How does an antibody grip a surface that is both charged and greasy? The site here, on a histidine phosphatase family protein from an unclassified Hyphomicrobium, sets lysines and glutamates beside a loop rich in aromatic rings and prolines. A binder has to cover the nonpolar parts without stranding the polar ones.

Target sequence: MKAWLCALARSLGLTASEEITATHHPEGAPGRILLMRHAEKTGDPNDILLSPEGVARAARLVTYIPQTFGRPDFIYAAARSKRSIRSIETVKPLAAALNIEVQHHIEDRDFKSLITEIFSKPEYRGKMIVICWHHKKLPEIASLLGAREGSYPAFWPQNVFNLILDFRYDPKPDSTPIVGQIVQPF

Starting antibody Fv: VH: QVQLVESGGGLVQPGGSLRLSCAASGFTFSNYRMSWVRQAPGKGLEWVSAIDNVFGLTYYADSVKGRFTISRDNSKNTLYLQMNSLRAEDTAVYYCARLGYPSVESLKKAVWGQGTLVTVSS VL: QSALTQPASVSGSPGQSITISCTGTSSDDIDLDYVSWYQQHPGKAPKLMIYGVSNRPSGVSNRFSGSKSGNTASLTISGLQAGDEADYYCSSPDYKVNGAVFGTGTKVEIK

A model of the two together, with the target as the first chain:
Amino acid sequence: MKAWLCALARSLGLTASEEITATHHPEGAPGRILLMRHAEKTGDPNDILLSPEGVARAARLVTYIPQTFGRPDFIYAAARSKRSIRSIETVKPLAAALNIEVQHHIEDRDFKSLITEIFSKPEYRGKMIVICWHHKKLPEIASLLGAREGSYPAFWPQNVFNLILDFRYDPKPDSTPIVGQIVQPF
Amino acid sequence: QVQLVESGGGLVQPGGSLRLSCAASGFTFSNYRMSWVRQAPGKGLEWVSAIDNVFGLTYYADSVKGRFTISRDNSKNTLYLQMNSLRAEDTAVYYCARLGYPSVESLKKAVWGQGTLVTVSS
Amino acid sequence: QSALTQPASVSGSPGQSITISCTGTSSDDIDLDYVSWYQQHPGKAPKLMIYGVSNRPSGVSNRFSGSKSGNTASLTISGLQAGDEADYYCSSPDYKVNGAVFGTGTKVEIK
């Protein structure tokens, strides 16, 4: 048992044997989750930054996200790695404009911890969360967030940076979300 | 009881055409990505083609691109493979499969048909 | 399909354990976090034995286990039985074509 899972379960009044997921959350779910890929990268595989197009997209999200979906309460990005800081850089302008801290303590490969954390925190009940991640893990993250088969791309296309999956949760425990596919107009 | 049943295989001359069908039952066919996988006699498995339902996208192995066309009819729960310009190296058992994609929940649902033999010979 | 390489054959005696390797290239085109393992008896369709590295479908014996380290996935069969004699294939997503790639295949022989 990972130590952080035990601490999280204790804070929620759960035993260490009980796993919190999008389909088992006795404390209730967030109200809305936006799941997206990081913005455009350069053509250089050694470059960990956003391209000029990616920087422009990150800047446009500052206005677009609140106007289209409402003000986020929490913002998550995959942790920086030797290969990428792009998830953080994509949501950083939005986070700064809203005075929200980017939560970036979870590595790309540890995305299951992301799900457990989000559905385990009572302060997240009914809240809006933005998640920015890497494309190869997004289909499984969508599945773990409770998306039905057929409501998200089987393979996140490598050249698509403007797709948002919009998860809206019913306040009832253990309900499945309504999932929308929203394309940024830029 | 998820089931996939292929049909349409047979003997065809090089340069000829065949259309394979795969009848699906026991699941909501329209929700799932579907694949064709082939196996030449005495050889390994080779992925051939897939079709997504989201966005309607199709994908092909380089060895068949431009000659084969995957399609589906969700109202009939049927997957198709139109094979044109057939070559001797296309001789294989062709399987209809629900292989899944990069998601553990999807992968666990893998299902294969019994296969249908296509022989391309003079 | 040389992107996933398996030994051509592996043999063992009844009751022994064997391990089949599946080694991928270090390219971004595959992801062994989503490796699956298939068993295929002659004349039959492949049967899913392991998915997502180490998960067993319902009805598959716990004698079958999977693991991954670096660019190599492994299938271990413990307590070998005559019915385990078959061809075994690993598979991975293939991001080059947004499809799948199968390993070269391993024939498991008893004795």
């Amino acid at each position: 048992m990972k130590a952080w899972l035990c601490a999280l379960a204790r804070s929620l009044g759960l035993t260490a044997s009980e796993e919190i997921t999008a389909t088992h959350h006795p404390e209730g779910a967030p109200g809305r989750i936006l799941l997206m890929r990081h913005a455009e990268k350069t053509g250089d595989p050694n470059d960990i930054l956003l391209s000029p197009e990616g920087v422009a997209r990150a800047a446009r999200l500052v206005t677009y996200i609140p106007q289209t979906f409402g003000r986020p309460d929490f913002i998550y990005a995959a942790a920086r790695s030797k290969r990428s800081i792009r998830s953080i850089e994509t949501v950083k302008p939005l986070a700064a404009a809203l005075n929200i801290e980017v939560q970036h303590h979870i590595e790309d490969r540890d995305f299951k911890s992301l799900i457990t954390e989000i559905f385990s925190k009572p302060e997240y009940r009914g809240k809006m969360i933005v998640i920015c991640w890497h494309h190869k893990k997004l289909p499984e993250i969508a599945s773990l967030l409770g998306a039905r088969e057929g409501s998200y791309p089987a393979f996140w296309p490598q050249n698509v940076f403007n797709l948002i999956l919009d998860f809206r949760y019913d306040p009832k425990p253990d309900s499945t979300p309504i999932v929308g596919q929203i394309v940024q107009p830029f | 009881q998820v089931q996939l049943v292929e049909s349409g295989g047979g003997l065809v001359q090089p340069g000829g055409s065949l259309r394979l069908s795969c009848a699906a039952s026991g699941f909501t066919f329209s929700n799932y990505r579907m694949s064709w996988v082939r196996q030449a006699p005495g050889k390994g498995l080779e992925w051939v083609s897939a079709i997504d339902n989201v966005f309607g996208l199709t994908y092909y192995a380089d060895s068949v691109k431009g000659r084969f066309t995957i399609s589906r009819d969700n109202s009939k729960n049927t997957l198709y493979l139109q094979m044109n310009s057939l070559r001797a190296e296309d001789t294989a058992v062709y399987y209809c499969a629900r292989l899944g994609y990069p998601s553990v929940e999807s992968l666990k649902k893998a299902v294969w048909g019994q296969g249908t033999l296509v022989t391309v010979s003079s | 399909q040389s992107a996933l390489t398996q030994p051509a054959s592996v043999s063992g005696s009844p009751g022994q354990s064997i391990t089949i390797s599946c080694t991928g290239t270090s390219s971004d085109d595959i992801d062994l976090d989503y490796v699956s393992w298939y068993q295929q008896h002659p004349g039959k369709a492949p049967k899913l034995m392991i998915y997502g590295v180490s998960n067993r479908p319902s009805g598959v014996s716990n004698r079958f286990s999977g693991s991954k380290s670096g660019n190599t996935a492994s299938l271990t069969i413990s307590g070998l039985q005559a019915g385990d004699e078959a061809d075994y294939y690993c598979s991975s997503p293939d991001y080059k074509v947004n499809g799948a790639v199968f390993g070269t295949g391993t024939k498991v022989e008893i004795k």

Every structure and outcome here comes from a model's prediction, and none from an assay. HC and LC mark the binder's heavy and light chains, numbered sequentially rather than by an antibody scheme. Each mutant is compared with the parent sequence, meaning the best design so far, which stays unchanged unless a swap improves on it.

## LC D33→K

Where does this CDR-L1 mutant land relative to the parent sequence?

Result: Far below it in predicted binding. LC D33 forms a salt bridge with target K137, and with lysine in its place the model finds no reliable binding arrangement. The likely cause is repulsion between the positive charges.

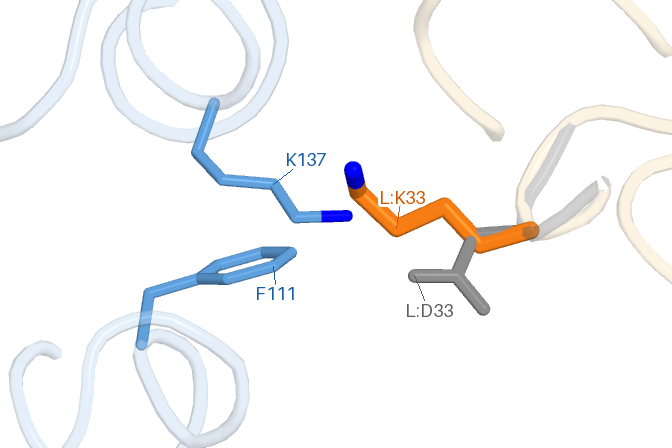
LC D33→K overlaid on the parent's pose near target F111 and K137, with the old side chain gray, the new one orange and target residues blue. Here and below, any dashes link polar atoms that lie close in one sampled model; some don't hold up in repeat predictions, and the text doesn't count them.

## LC D33→N

How would a neutral amide at the same position change the interaction?

Result: Hardly at all, by prediction. Asparagine makes no lasting contact, and neighbouring LC D31 also loses its salt bridge to target K137. These bridges seem dispensable, which suggests that lysine's problem is the charge it adds.

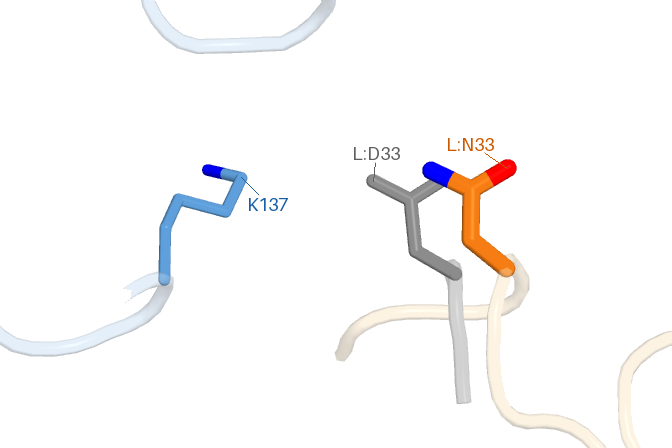
LC D33→N beside target K137.

## HC S103→G

If only gains in binding count, does this CDR-H3 swap qualify?

Result: It doesn't; predicted binding is flat. Serine rests against target E140, whereas glycine only grazes it, and the backbone hydrogen bond between HC V104 and E140 disappears. Serine's small side chain apparently contributes little.

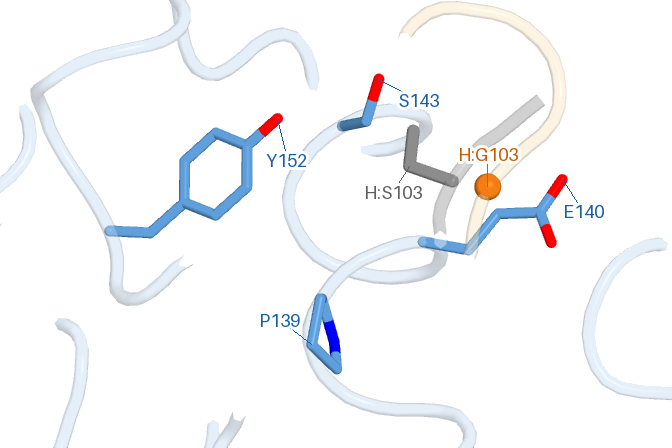
HC S103→G with target P139, E140, S143 and Y152.

## HC F55→R

Suppose the parent sequence acquires this swap in CDR-H2. Which way does binding move?

Result: Probably nowhere, the model says. Phenylalanine only brushes target P153, L163 and Q181, and arginine only brushes V183. With so little contact either way, the position seems to tolerate very different chemistry.

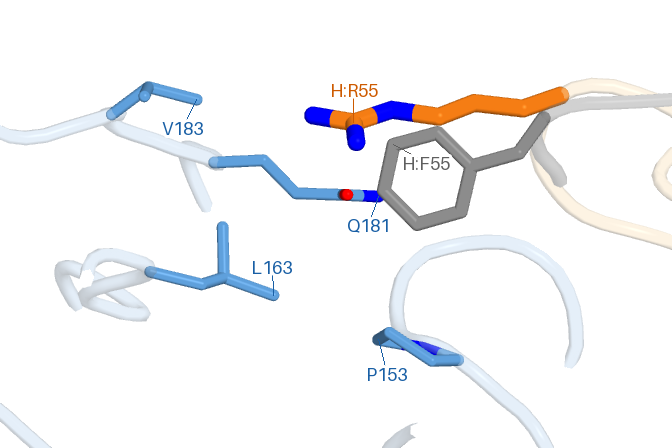
HC F55→R near target P153, L163, Q181 and V183.

## HC S103→R

Where does a mutant with a long, positive side chain at this position land?

Result: Below the parent sequence in predicted binding. Serine touches only target E140. Arginine reaches P139, E140, S143 and Y152, forms a salt bridge with E149 and hydrogen bonds to Y152. Around it the interface shifts: HC Y101 stops packing against target E149 and Y152, HC N31 replaces HC V54 against target G150, and HC N53 gains hydrogen bonds to the target backbone.

Since glycine is tolerated, arginine's bulk or charge may be hard to accommodate. More contacts need not mean a better fit.

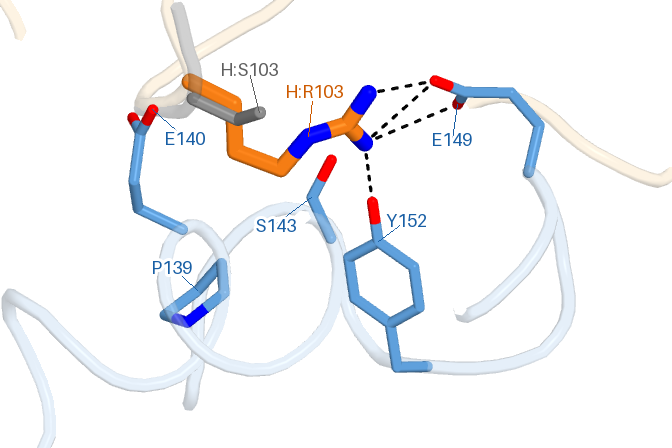
HC S103→R among target P139, E140, S143, E149 and Y152.

## HC K109→A

How would trimming this CDR-H3 lysine change the interaction?

Result: It would weaken it greatly, by prediction. Lysine only grazes target E149, yet the alanine mutant has no dependable pose. So faint a contact doesn't explain the drop. Lysine may attract the glutamate from a distance or help shape its own loop.

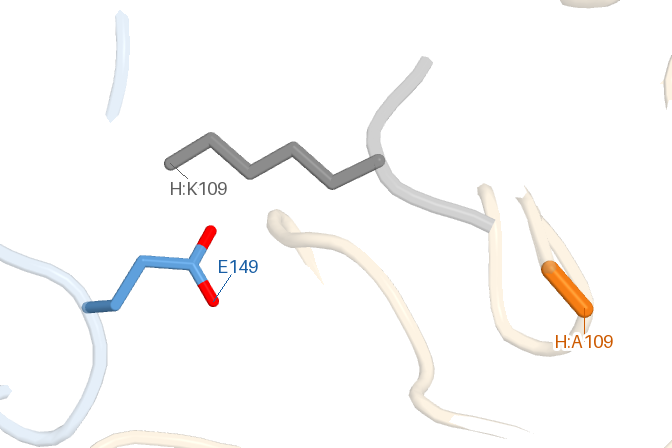
HC K109→A overlaid on the parent's pose near target E149.

## LC Y95→P

Does proline at this CDR-L3 position qualify as an improvement?

Result: It doesn't; predicted binding falls sharply. Tyrosine lies against target K136 and F155, and its backbone hydrogen bonds to Q158. Proline keeps only the F155 contact. It is shorter, constrains the loop and has no backbone NH, any of which could contribute.

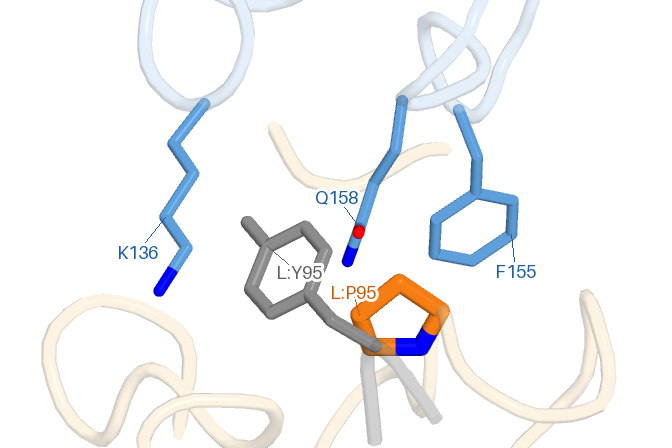
LC Y95→P with target K136, F155 and Q158.

## LC Y95→G

If the same tyrosine becomes glycine, which direction does binding take?

Result: Steeply downward, the model predicts. No trustworthy pose emerges to replace tyrosine's hold on target K136, F155 and Q158. Glycine has a backbone NH and ample flexibility, so the simplest reading of both mutants is that the large side chain matters.

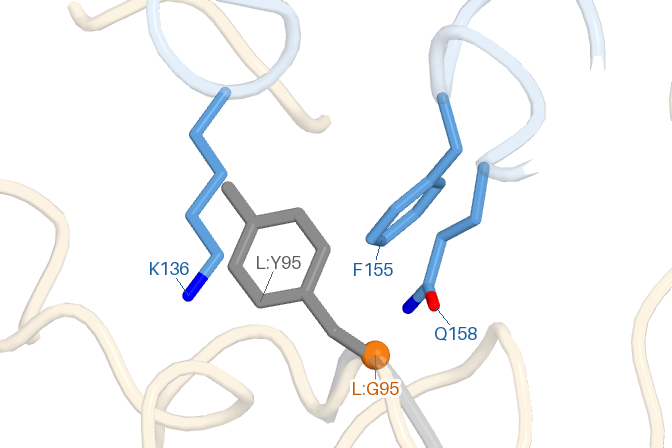
LC Y95→G overlaid on the parent's pose near target K136, F155 and Q158.

## HC Y101→R

How does this CDR-H3 mutant rank against the parent sequence?

Result: Below it in computed binding. Tyrosine nestles among target P139, E149, Y152, A154 and F155 and hydrogen bonds to Y152. Arginine adds a salt bridge with E149 and hydrogen bonds to the backbone of E149, Y152 and P153, but gives up P139 and F155. Polar bonds must compete with water, and here they probably fail to make up for the lost ring packing.

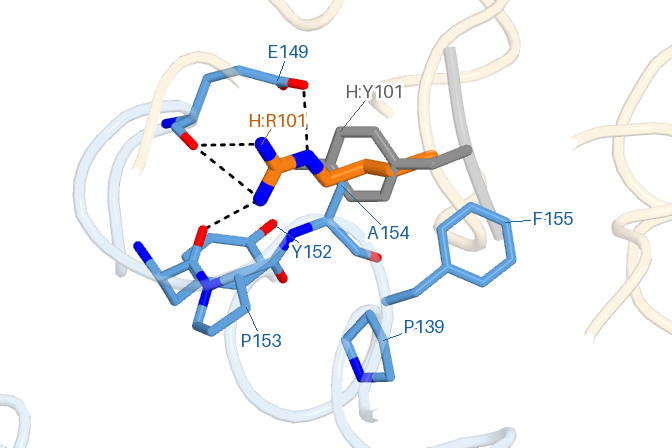
HC Y101→R among target P139, E149, Y152, P153, A154 and F155.

## HC P102→G

What would swapping the adjacent proline for glycine do to the interaction?

Result: It would strengthen it, by prediction, and this mutant becomes the parent sequence. Proline sits against target F155, whereas glycine makes backbone-to-backbone hydrogen bonds with E140 and A154. Gaining an NH and shedding a ring plausibly lets the main chain settle closer to the target.

The neighbours adjust too. HC V54 moves from target G150 to Q181, HC F55 meets target V183 and HC N31 meets target G150. HC Y101 loses its packing against target E149 and Y152, so those contacts appear expendable.

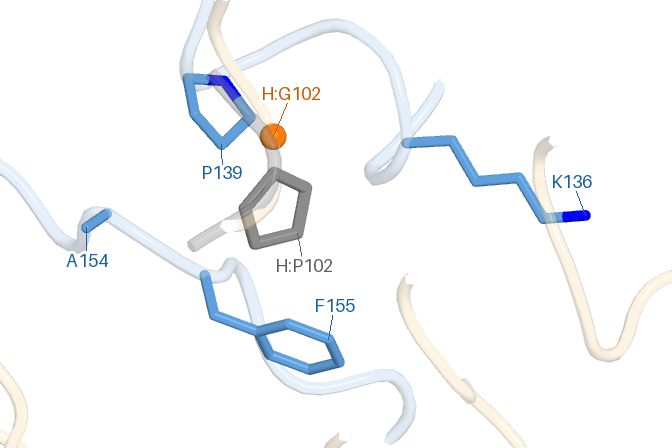
HC P102→G near target K136, P139, A154 and F155.

## LC Y95→R

With HC G102 carried forward, does arginine in place of this tyrosine earn its keep?

Result: It doesn't; predicted binding goes down. Arginine retains tyrosine's contacts with target K136 and F155 and the backbone bond to Q158, but loses H135. Elsewhere, LC D31 and D33 lose their bridges to target K137 and HC Y59 leaves target P157, while HC N53 gains a bond to the backbone of target G150. A long side chain seems to replace the ring only in part, and its positive charge may sit poorly near the target's lysines.

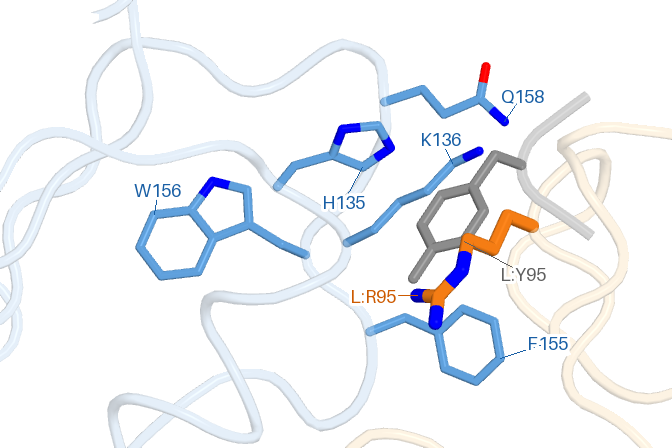
LC Y95→R with target H135, K136, F155, W156 and Q158.

## HC L57→V

Should the parent sequence take this CDR-H2 swap, which way would binding go?

Result: Downward, according to the prediction. Neither leucine nor valine holds a persistent contact with the target, and HC N53 even gains a hydrogen bond to the backbone of target Y152. The contacts leave the decline unexplained, though valine's branching next to the backbone might alter the loop.

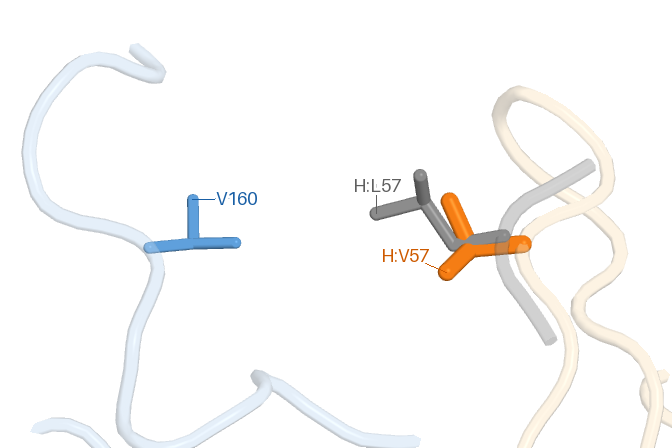
HC L57→V near target V160.

## HC D52→E

Where does lengthening this CDR-H2 acid leave the mutant?

Result: Below the parent sequence in modelled binding. Aspartate skims target P157, glutamate instead skims A154 and F155, and HC V54 loses its contact with target Q181. The longer side chain may push a charge toward nonpolar surface and nudge the loop aside.

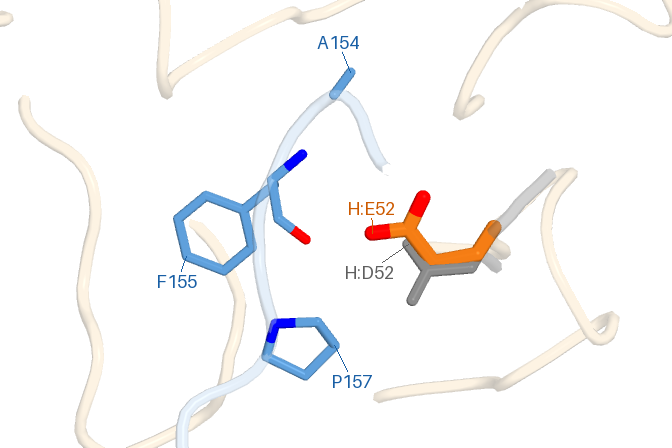
HC D52→E near target A154, F155 and P157.

## HC N31→L

How would a nonpolar residue at this CDR-H1 position affect the interaction?

Result: It likely wouldn't change it, by prediction. Asparagine leans on target E149 and G150, while leucine keeps only G150. Neither the amide nor its contact with E149 appears important.

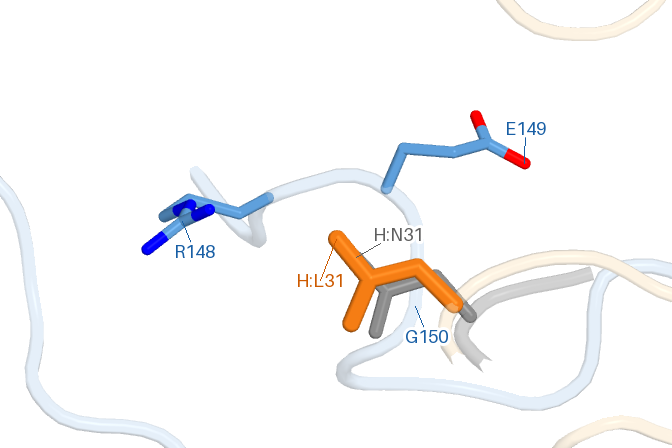
HC N31→L beside target R148, E149 and G150.

## LC D94→Y

Does this CDR-L3 swap make the cut as a gain?

Result: It does; predicted binding goes up, and the swap is kept. Aspartate and tyrosine both make only glancing contact with target F155, so direct contacts don't explain the gain. Tyrosine might steady the loop that presents LC Y95, or removing the charge might help.

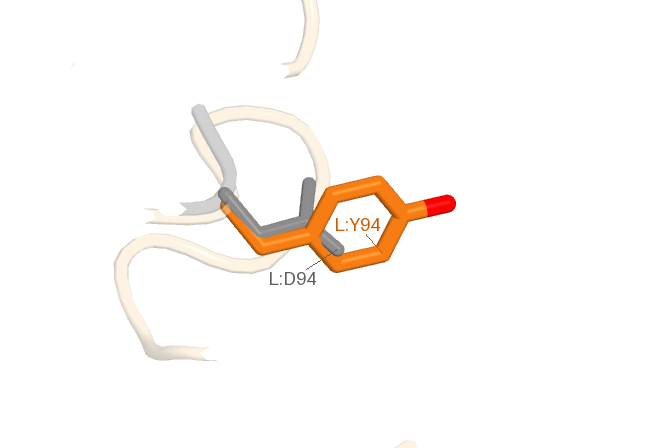
Close-up of LC D94→Y, with no target residue near enough to be drawn.

## What this target wants

The best design carries HC P102→G and LC D94→Y. It is predicted to bind far better than the start, and the model is confident of its interface.

Final sequence: VH: QVQLVESGGGLVQPGGSLRLSCAASGFTFSNYRMSWVRQAPGKGLEWVSAIDNVFGLTYYADSVKGRFTISRDNSKNTLYLQMNSLRAEDTAVYYCARLGYGSVESLKKAVWGQGTLVTVSS VL: QSALTQPASVSGSPGQSITISCTGTSSDDIDLDYVSWYQQHPGKAPKLMIYGVSNRPSGVSNRFSGSKSGNTASLTISGLQAGDEADYYCSSPYYKVNGAVFGTGTKVEIK

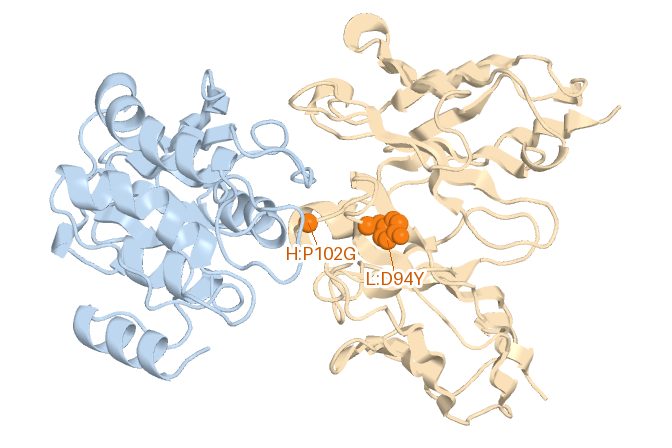
The final complex, with the target pale blue, the binder pale orange and the side chains that differ from the start as orange spheres.

The predictions favor surrounding target F155 from both chains, with HC R33 and Y101 on one hand and LC P93, Y95 and N98 on the other. Tyrosine beats every alternative tried at HC 101 and LC 95. Glycine is preferred at HC 102, where the backbone bonds to target E140 and A154, and a small residue suits HC 103.

The predictions also favor keeping HC K109, which forms a salt bridge with target E149 in the final design, and an acidic or neutral residue at LC 33, facing target K137. Away from close contact, they prefer LC Y94, HC D52 and HC L57, while HC 31 and 55 tolerate the swaps tried.

What the model disfavors is positive charge near target K136 and K137, the loss of either central tyrosine, and arginine at HC 101 or 103, however appealing its new salt bridge looks.